A tryptophan, the bulkiest of the amino acids, sits on a helix of the target, a DUF4268 domain-containing protein from Flavobacteriales. The binder to be fitted against this protein is a 77-residue minibinder.

Target sequence: MERISNDIQVLMNAVELKVENFELKSGEKIIAYLSEFPTISGFPYKIILVEASDGNIHSKFRQWDTSYNISQWTHGIYNLDRLKIIIDEKILSIADQTILKNELSKLTQIKLPESIRDEKAMILDGSKWKFGISLANKNVDYVWTASTEKINLFVPIIELIRKQYLDRI

Starting binder: RRRNRFDGMSRLNVILYALFALLAAKAQGDDSEDARELKRFVRRVARDFVRGRATDEMFDDLRDMLDEFVRDRERRR

Backbone model:
Amino acid sequence: MERISNDIQVLMNAVELKVENFELKSGEKIIAYLSEFPTISGFPYKIILVEASDGNIHSKFRQWDTSYNISQWTHGIYNLDRLKIIIDEKILSIADQTILKNELSKLTQIKLPESIRDEKAMILDGSKWKFGISLANKNVDYVWTASTEKINLFVPIIELIRKQYLDRI
Amino acid sequence: RRRNRFDGMSRLNVILYALFALLAAKAQGDDSEDARELKRFVRRVARDFVRGRATDEMFDDLRDMLDEFVRDRERRR
């Protein structure tokens, strides 16, 4: 038996990439993203918001189909190429697009945190969160595991993103 | 109680790691009793996990069993 732990880590990374790897159409630009990687329960997912060339904002969704993939494995059928990812895409309602644009505009006018605290959680819900936005003259990306007041500034956008796929997450 | 490599790993990742460890062992022709035990146990834990019924105790037991499984194979070289 050769280097089993290294081979396993390569496979684990490949599974993670299946959730994070989005295809963009020509002219699409990512304006925000949110991902949640639960440590206790739930199924990892990522959501991006993109602006299409026509100016409409789309949400795109990828989630590990845990029930299907685990069921295949418990029956002795597992193939990394057959890993099922739930994929979806929607155009945001005009109301949601307006809310998003207003919230992004507010954020361009204030000083944003350089980082959100990334140290271990203070015994809270077990999720690793990643969130980012692209503003007119800067991009910001945040990672956290514990709830913190620093994310309050972004809650309206985070909730708007999650709202698009509440039936799945 | 004793630290093992899977402490702090998410429940889903522990299940996936066990899956990959069993697949690697199977590829080497491993049909040992501890491989069969790990296979039975992880299948049970995985079913409860998908159904929202898994407990911390189940996963602590799985982490311990998986840690010993992997360490035993690493010692054999």
């Amino acid at each position: 038996m050769e280097r089993i732990s290294n081979d396993i880590q390569v496979l684990m990374n490949a599974v993670e990439l299946k959730v994070e790897n989005f295809e963009l159409k020509s002219g699409e630009k990512i304006i925000a993203y949110l991902s949640e990687f639960p440590t206790i329960s739930g199924f990892p997912y990522k959501i991006i918001l993109v602006e299409a060339s026509d100016g409409n904002i789309h949400s795109k969704f990828r989630q590990w189909d845990t029930s299907y993939n685990i069921s295949q494995w418990t029956h002795g059928i597992y193939n990394l190429d057959r890993l099922k990812i739930i994929i979806d895409e929607k155009i945001l309602s005009i109301a949601d697009q307006t809310i998003l644009k207003n919230e992004l505009s507010k954020l361009t006018q204030i000083k944003l945190p350089e980082s959100i605290r990334d140290e271990k959680a203070m015994i809270l819900d077990g999720s690793k969160w990643k969130f980012g936005i692209s503003l007119a003259n800067k991009n910001v990306d945040y990672v956290w595991t514990a709830s913190t007041e620093k994310i309050n500034l972004f809650v309206p956008i985070i909730e708007l993103i999650r709202k698009q796929y509440l039936d799945r997450i | 109680r004793r630290r093992n490599r899977f402490d702090g790993m998410s429940r889903l990742n522990v299940i996936l790691y066990a899956l990959f460890a069993l697949l690697a062992a199977k590829a080497q022709g491993d049909d040992s009793e501890d491989a069969r035990e790990l296979k039975r146990f992880v299948r049970r834990v995985a079913r409860d996990f998908v159904r929202g019924r898994a407990t911390d105790e189940m996963f602590d037991d799985l982490r311990d069993m998986l840690d010993e499984f992997v360490r035993d194979r690493e010692r054999r070289r």

All structures here are predictions, and every change in binding is computed from them rather than measured. Each mutant is made from the best design so far and compared with it.

## Mutant 1

Q: The starting binder has no reliable placement, so its R11, in helix 1, has no known partner. Is predicted binding up, down or flat after R11N?

A: Down. The mutant also lacks a reliable placement, so contacts cannot explain the drop. The starting design stays.

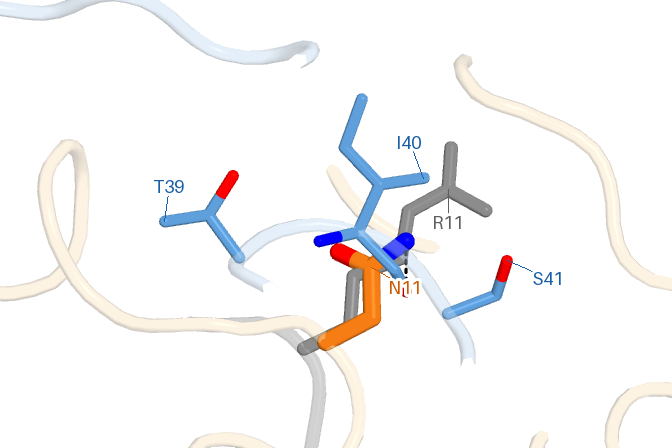
R11N near target T39, I40 and S41, with the old side chain gray, the new one orange and target residues blue. In every panel, a dashed line is a polar contact in that particular model; the description keeps to bonds found in a majority of the models.

## Mutant 2

Q: Binder L23 (helix 1), V50 (helix 2) and R77 (the tail) likewise have no known partners. Would you label L23R/V50T/R77Y a predicted gain, loss or neutral?

A: A large gain, and the binder now docks. R23 forms a salt bridge with target D7 and rests on Y78, T50 meets target S67 and I70, and Y77 finds no lasting partner. Arginine plausibly suits a spot with both an acid and an aromatic ring, though no swap is tested alone. All three are carried forward.

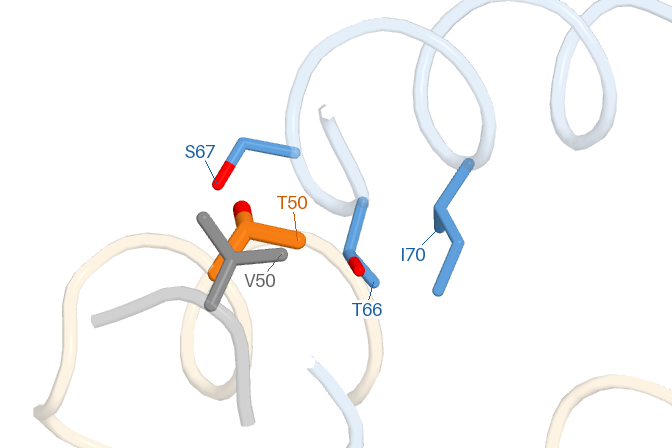
V50T beside target T66, S67 and I70.

## Mutant 3

Q: Binder F20, in helix 1, lies against target I4, D7, I8 and L11. What does F20L do to modelled binding?

A: It impairs it. L20 keeps target I4 and I8 and reaches Y78, but leaves D7 and L11, while binder L19 loses its backbone hydrogen bond to target Y78. A broad ring probably covers this largely greasy patch better. F20 stays.

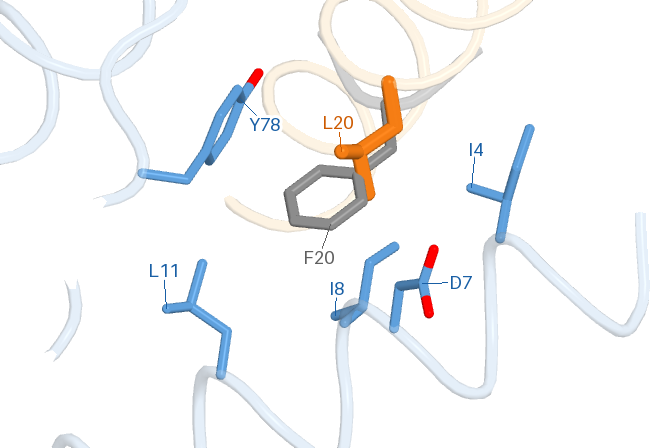
F20L among target I4, D7, I8, L11 and Y78.

## Mutant 4

Q: In binder helix 1, L19 touches target T74 and hydrogen-bonds to Y78 through backbone, R23 engages target D7 and Y78, and K26 has no regular partner. Gain, loss or no change predicted from L19I/R23L/K26R?

A: A large loss, with no dependable docking. Restoring the leucine of the undocked starting design at 23 is a reasonable suspect, but the swaps cannot be separated here. None is kept.

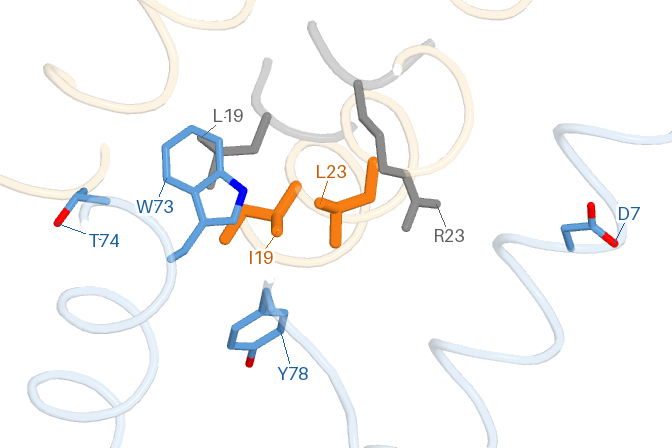
L19I and R23L with target D7, W73, T74 and Y78.

## Mutant 5

Q: Binder A21, in helix 1, only grazes target I4. What is your best estimate: does A21F strengthen, weaken or preserve binding?

A: It roughly preserves it, by the computed estimate. F21 lies on target M1 and I4, and binder Y17 now touches and hydrogen-bonds to target S5. These additions bring no clear benefit, perhaps because they lie at the rim. A21 stays.

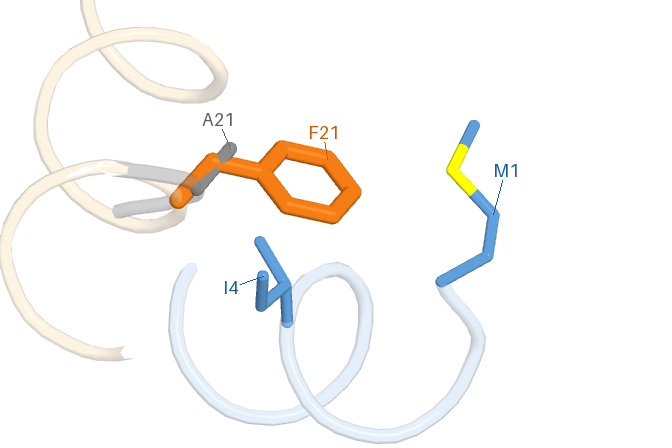
A21F next to target M1 and I4.

## Mutant 6

Q: Binder Y17, in helix 1, covers target M1, I4 and I8. Binder F20 covers target I4, D7, I8 and L11, and F49, in helix 2, touches target I70. Is Y17A/F20L/F49W worth pursuing for binding?

A: No, it is predicted to bind worse. A17 only brushes target I4 and I8, and L20 leaves I4. W49 hydrogen-bonds to the target's I40 backbone and meets G42 and T66, while binder N13 and L16 pick up target I8 and M12, respectively. F20L already hurt alone, so it may account for the drop.

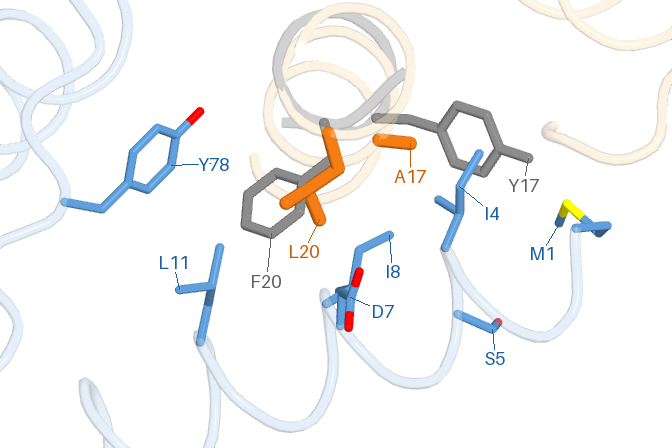
F20L and Y17A facing target M1, I4, I8, L11 and their neighbours.

## Mutant 7

Q: Binder L16, in helix 1, nestles among target I8, L11 and W73. Is computed binding up, down or flat after L16I?

A: Down. I16 keeps only W73, and the binder shifts. Its S10 and R11 move onto the target's T39–I40 stretch, while Y17 and F20 leave target I4 and F20 also leaves D7. Isoleucine branches nearer the backbone than leucine, so this hollow seems sensitive to shape. L16 stays.

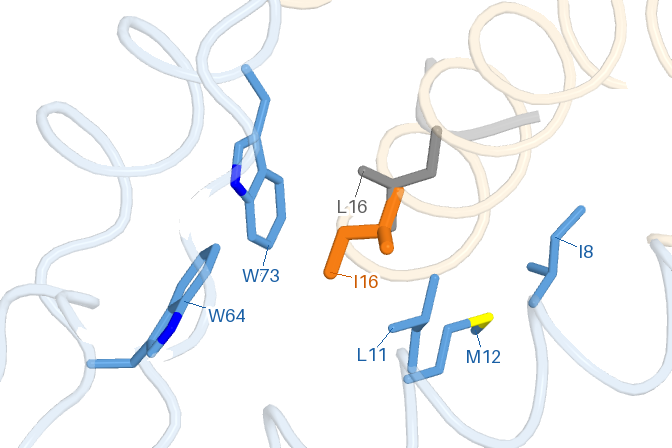
L16I amid target I8, L11, M12, W64 and W73.

## Mutant 8

Q: Binder L16 again starts against target I8, L11 and W73. Is L16Y best labelled a predicted gain, loss or neutral?

A: A large loss, and the binder can no longer be placed with confidence. Tyrosine's long ring and polar hydroxyl probably fit poorly in a nonpolar hollow.

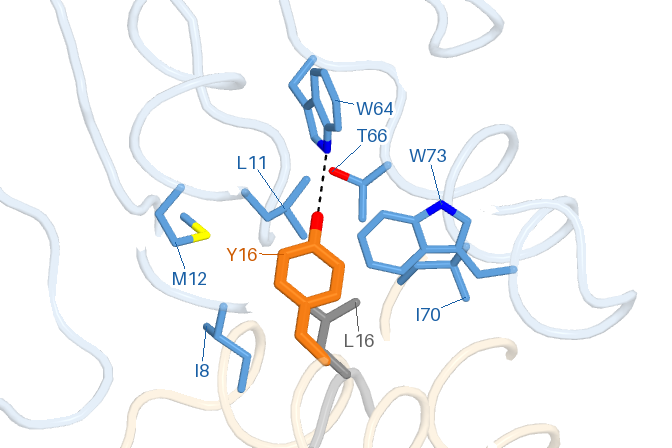
L16Y surrounded by target residues including I8, L11, W64 and W73.

## Mutant 9

Q: Binder R5, in the opening loop, touches target M1. Binder L16 meets target I8, L11 and W73, and F49 meets target I70. How does R5M/L16I/F49L affect expected binding?

A: It impairs it. M5 and L49 have no lasting partners, and I16 trades target W73 for W64. L16I hurt alone, and the other lost contacts may add to the cost.

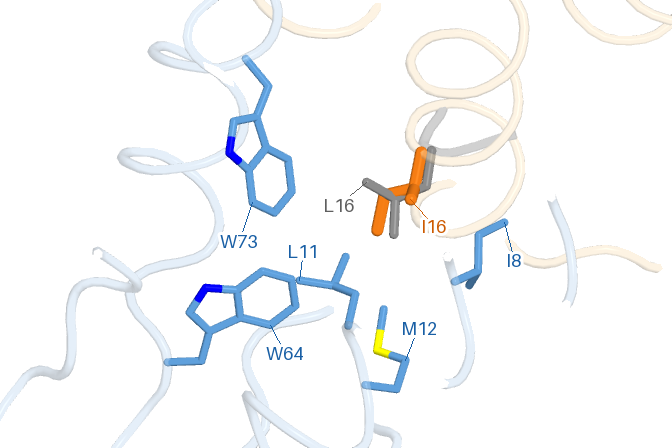
L16I with target I8, L11, M12, W64 and W73.

## Mutant 10

Q: Binder L16 meets target I8, L11 and W73, and R23 engages target D7 and Y78. In helix 2, binder R43 rests on target T74 and hydrogen-bonds to H75. Gain, loss or no change in the prediction from L16N/R23K/R43E?

A: A large loss, with no trustworthy placement. Burying a polar amide at 16 is likely costly, but removing both arginines could also matter.

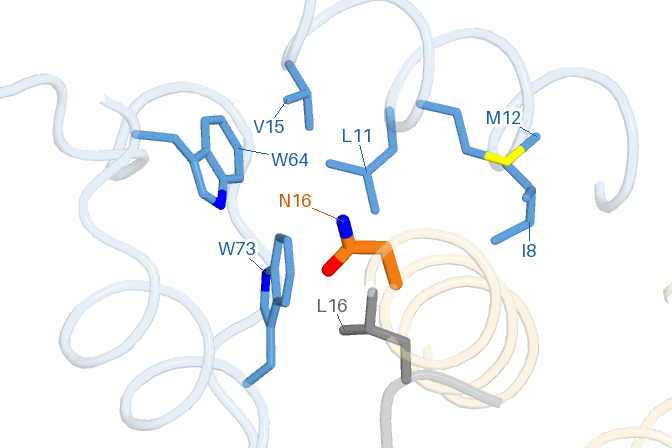
L16N among target I8, L11, M12, V15, W64 and W73.

## Mutant 11

Q: Binder F49 leans on target I70. Would you estimate that F49Q strengthens, weakens or preserves binding?

A: It weakens it greatly, by the computed estimate, and the docking becomes uncertain. For a residue with so little contact, this is striking. The ring may shield a nonpolar surface or steady the binder's own helices, jobs that glutamine does poorly.

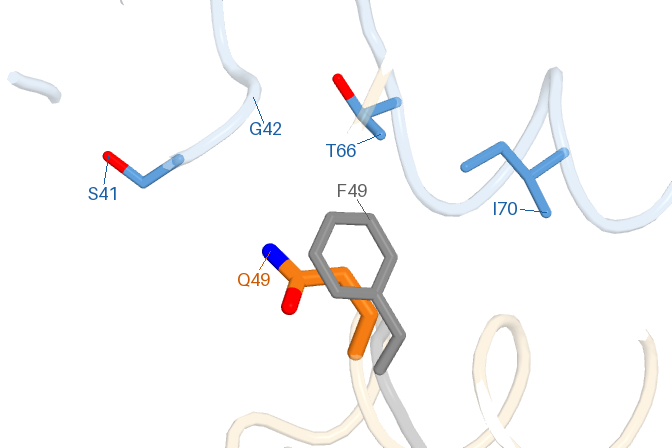
F49Q near target S41, G42, T66 and I70.

## Mutant 12

Q: Binder Y17 covers target M1, I4 and I8, while A24 (helix 1) and V42 (helix 2) have no regular partners. Is Y17A/A24H/V42L worth pursuing?

A: Yes, it is predicted to bind better. H24 rests on target R3 and hydrogen-bonds to D7, L42 reaches target T74, and binder F20 adds target L80. A17 merely skims target I4 and I8. Binder R23 loses its salt bridge to target D7, and L19 its backbone bond to target Y78. The longer side chains at 24 and 42 may outweigh these losses, though no swap is isolated. All three are carried forward.

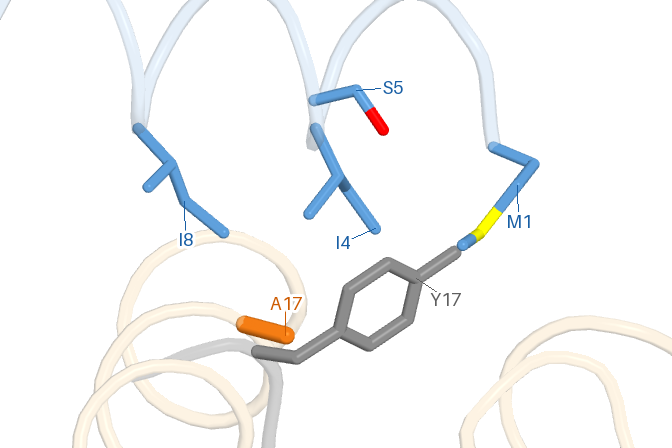
Y17A opposite target M1, I4, S5 and I8.

## Mutant 13

Q: Binder R5 touches target M1, L16 now meets target I8 and L11, and F49 only grazes target S41. Is modelled binding up, down or flat after R5L/L16E/F49L?

A: Far down, without a dependable placement. A charge in the nonpolar hollow at 16 is a likely cause, although losing the ring at 49 may contribute.

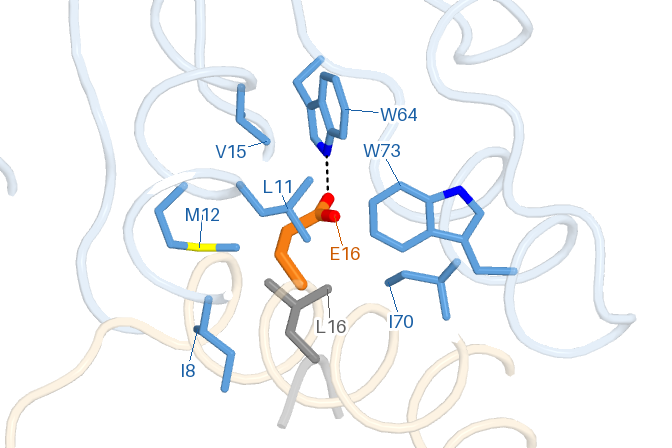
L16E among target residues including I8, L11, M12 and W73.

## Mutant 14

Q: Binder L16 meets target I8 and L11, R43 lies on target T74 and H75, and T50 on target S67 and I70. Which predicted label fits L16F/R43S/T50Y: gain, loss or neutral?

A: Loss, and a large one, even though F16 adds target M12, W64, I70 and W73. S43 hardly reaches target T74, Y50 keeps only S67, and binder F20 leaves target L80. The ring at 16 may crowd the hollow, or the helix 2 swaps may be responsible. More contact at one position need not make a better interface.

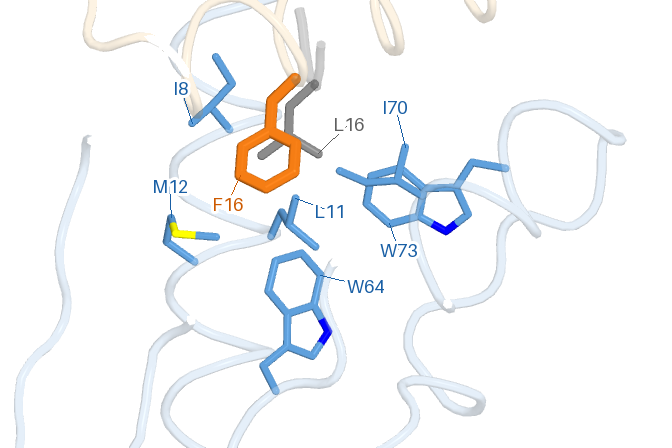
L16F enclosed by target I8, L11, M12, W64, I70 and W73.

## Mutant 15

Q: Binder L19 sits against target W73 and T74. What does L19I do to predicted binding?

A: It enhances it. I19 keeps both partners and adds target Y78. Binder L16, R23 and K39 gain target M12, L80 and H75, respectively, while T50 leaves target I70. Isoleucine's shape seems to seat helix 1 more snugly, which suggests that mutant 4 suffered from its other swaps, although its background differed. L19I is carried forward.

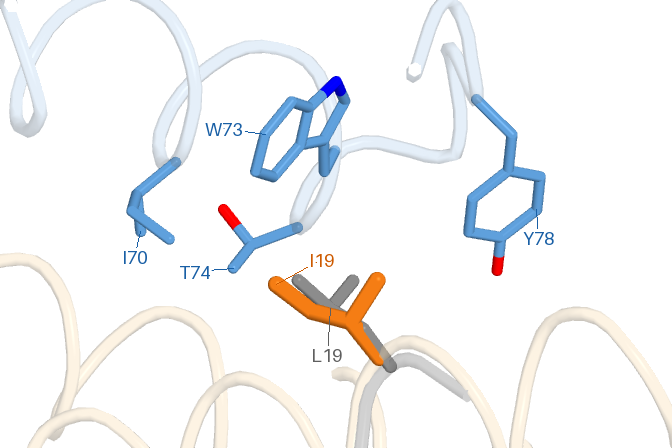
L19I against target I70, W73, T74 and Y78.

## Mutant 16

Q: Binder H24 hydrogen-bonds to target R3, K26 now lies on target Y78, and F49 on target G42. Gain, loss or no change expected from H24Q/K26V/F49N?

A: A large loss, and reliable docking disappears. F49N resembles the damaging F49Q, so another amide at 49 may be explanation enough. The other swaps are not tested separately.

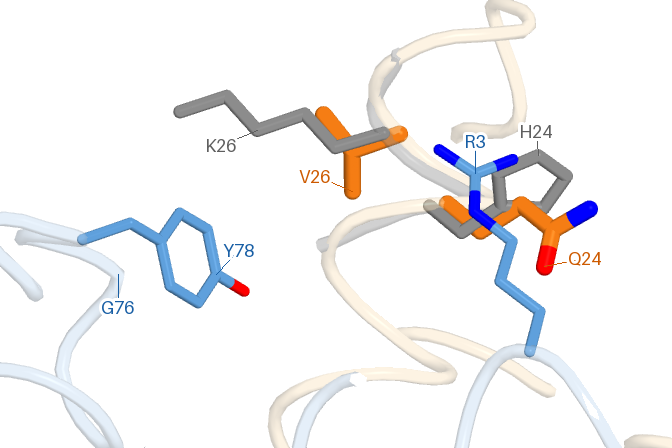
H24Q and K26V, laid onto the earlier design's pose, with target R3, G76 and Y78.

## Mutant 17

Q: Binder A21 grazes target I4, R23 lies on target Y78 and L80, and K39, in helix 2, touches target H75. By your estimate, does A21G/R23K/K39Y strengthen, weaken or preserve binding?

A: It weakens it, by the computed estimate. G21 still grazes target I4, K23 only brushes L80, and Y39 hydrogen-bonds to the T74 backbone. Binder R43 trades packing for a hydrogen bond at target H75, and L12 gains target G42, but L16 and F49 leave target M12 and G42, respectively. Lysine lacks arginine's flat end for lying on a ring, and glycine can loosen a helix, so either might contribute.

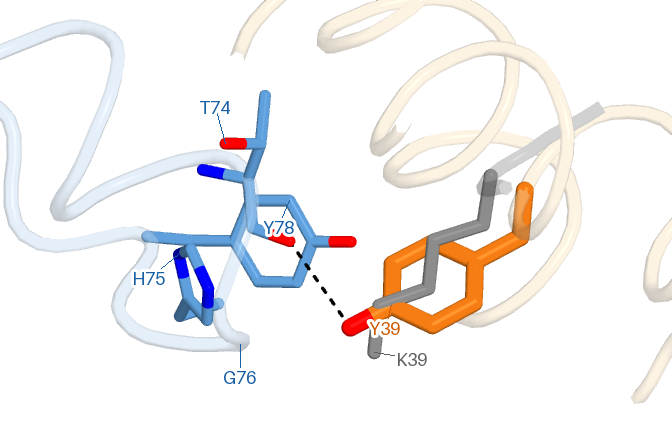
K39Y beside target T74, H75, G76 and Y78.

## What this target wants

The best design overall is mutant 15, which carries Y17A/L19I/L23R/A24H/V42L/V50T/R77Y. It docks with confidence and is predicted to bind far better than the start.

Final binder: RRRNRFDGMSRLNVILAAIFALRHAKAQGDDSEDARELKRFLRRVARDFTRGRATDEMFDDLRDMLDEFVRDRERRY

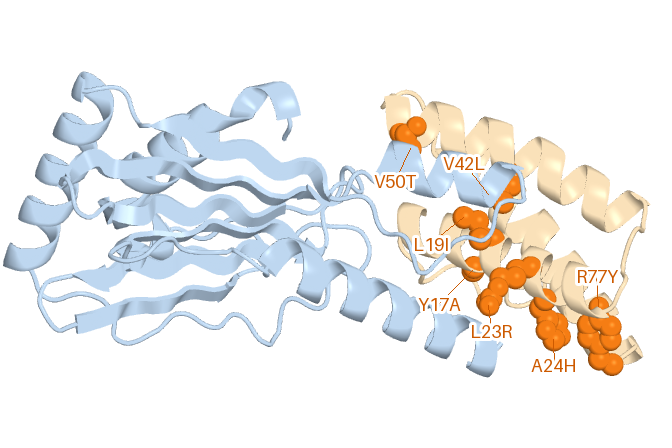
The whole final complex, with the target pale blue, the binder pale orange and side chains that differ from the start as orange spheres.

The predictions favor a closely fitted nonpolar face on binder helix 1. Leucine at 16 fills the hollow among target I8, L11, M12 and W73. Isoleucine at 19 meets target W73, T74 and Y78, and phenylalanine at 20 covers target D7, I8, L11 and L80. The same small change, leucine to isoleucine, is favored at 19 and disfavored at 16.

Around this core, with evidence only from combined swaps, they favor arginine at binder 23 over target Y78 and L80, and histidine at 24 near target R3 and D7. On binder helix 2, the favored set is L42 and R43 against target T74 and H75, with T50 by target F43 and S67. Binder 49, beside target G42, appears to need its phenylalanine.

The predictions argue against polar, charged or aromatic replacements at binder 16, shrinking the ring at 20, amides at 49 and giving up the arginine at 23. Extra bulk at 21 earns nothing they can detect.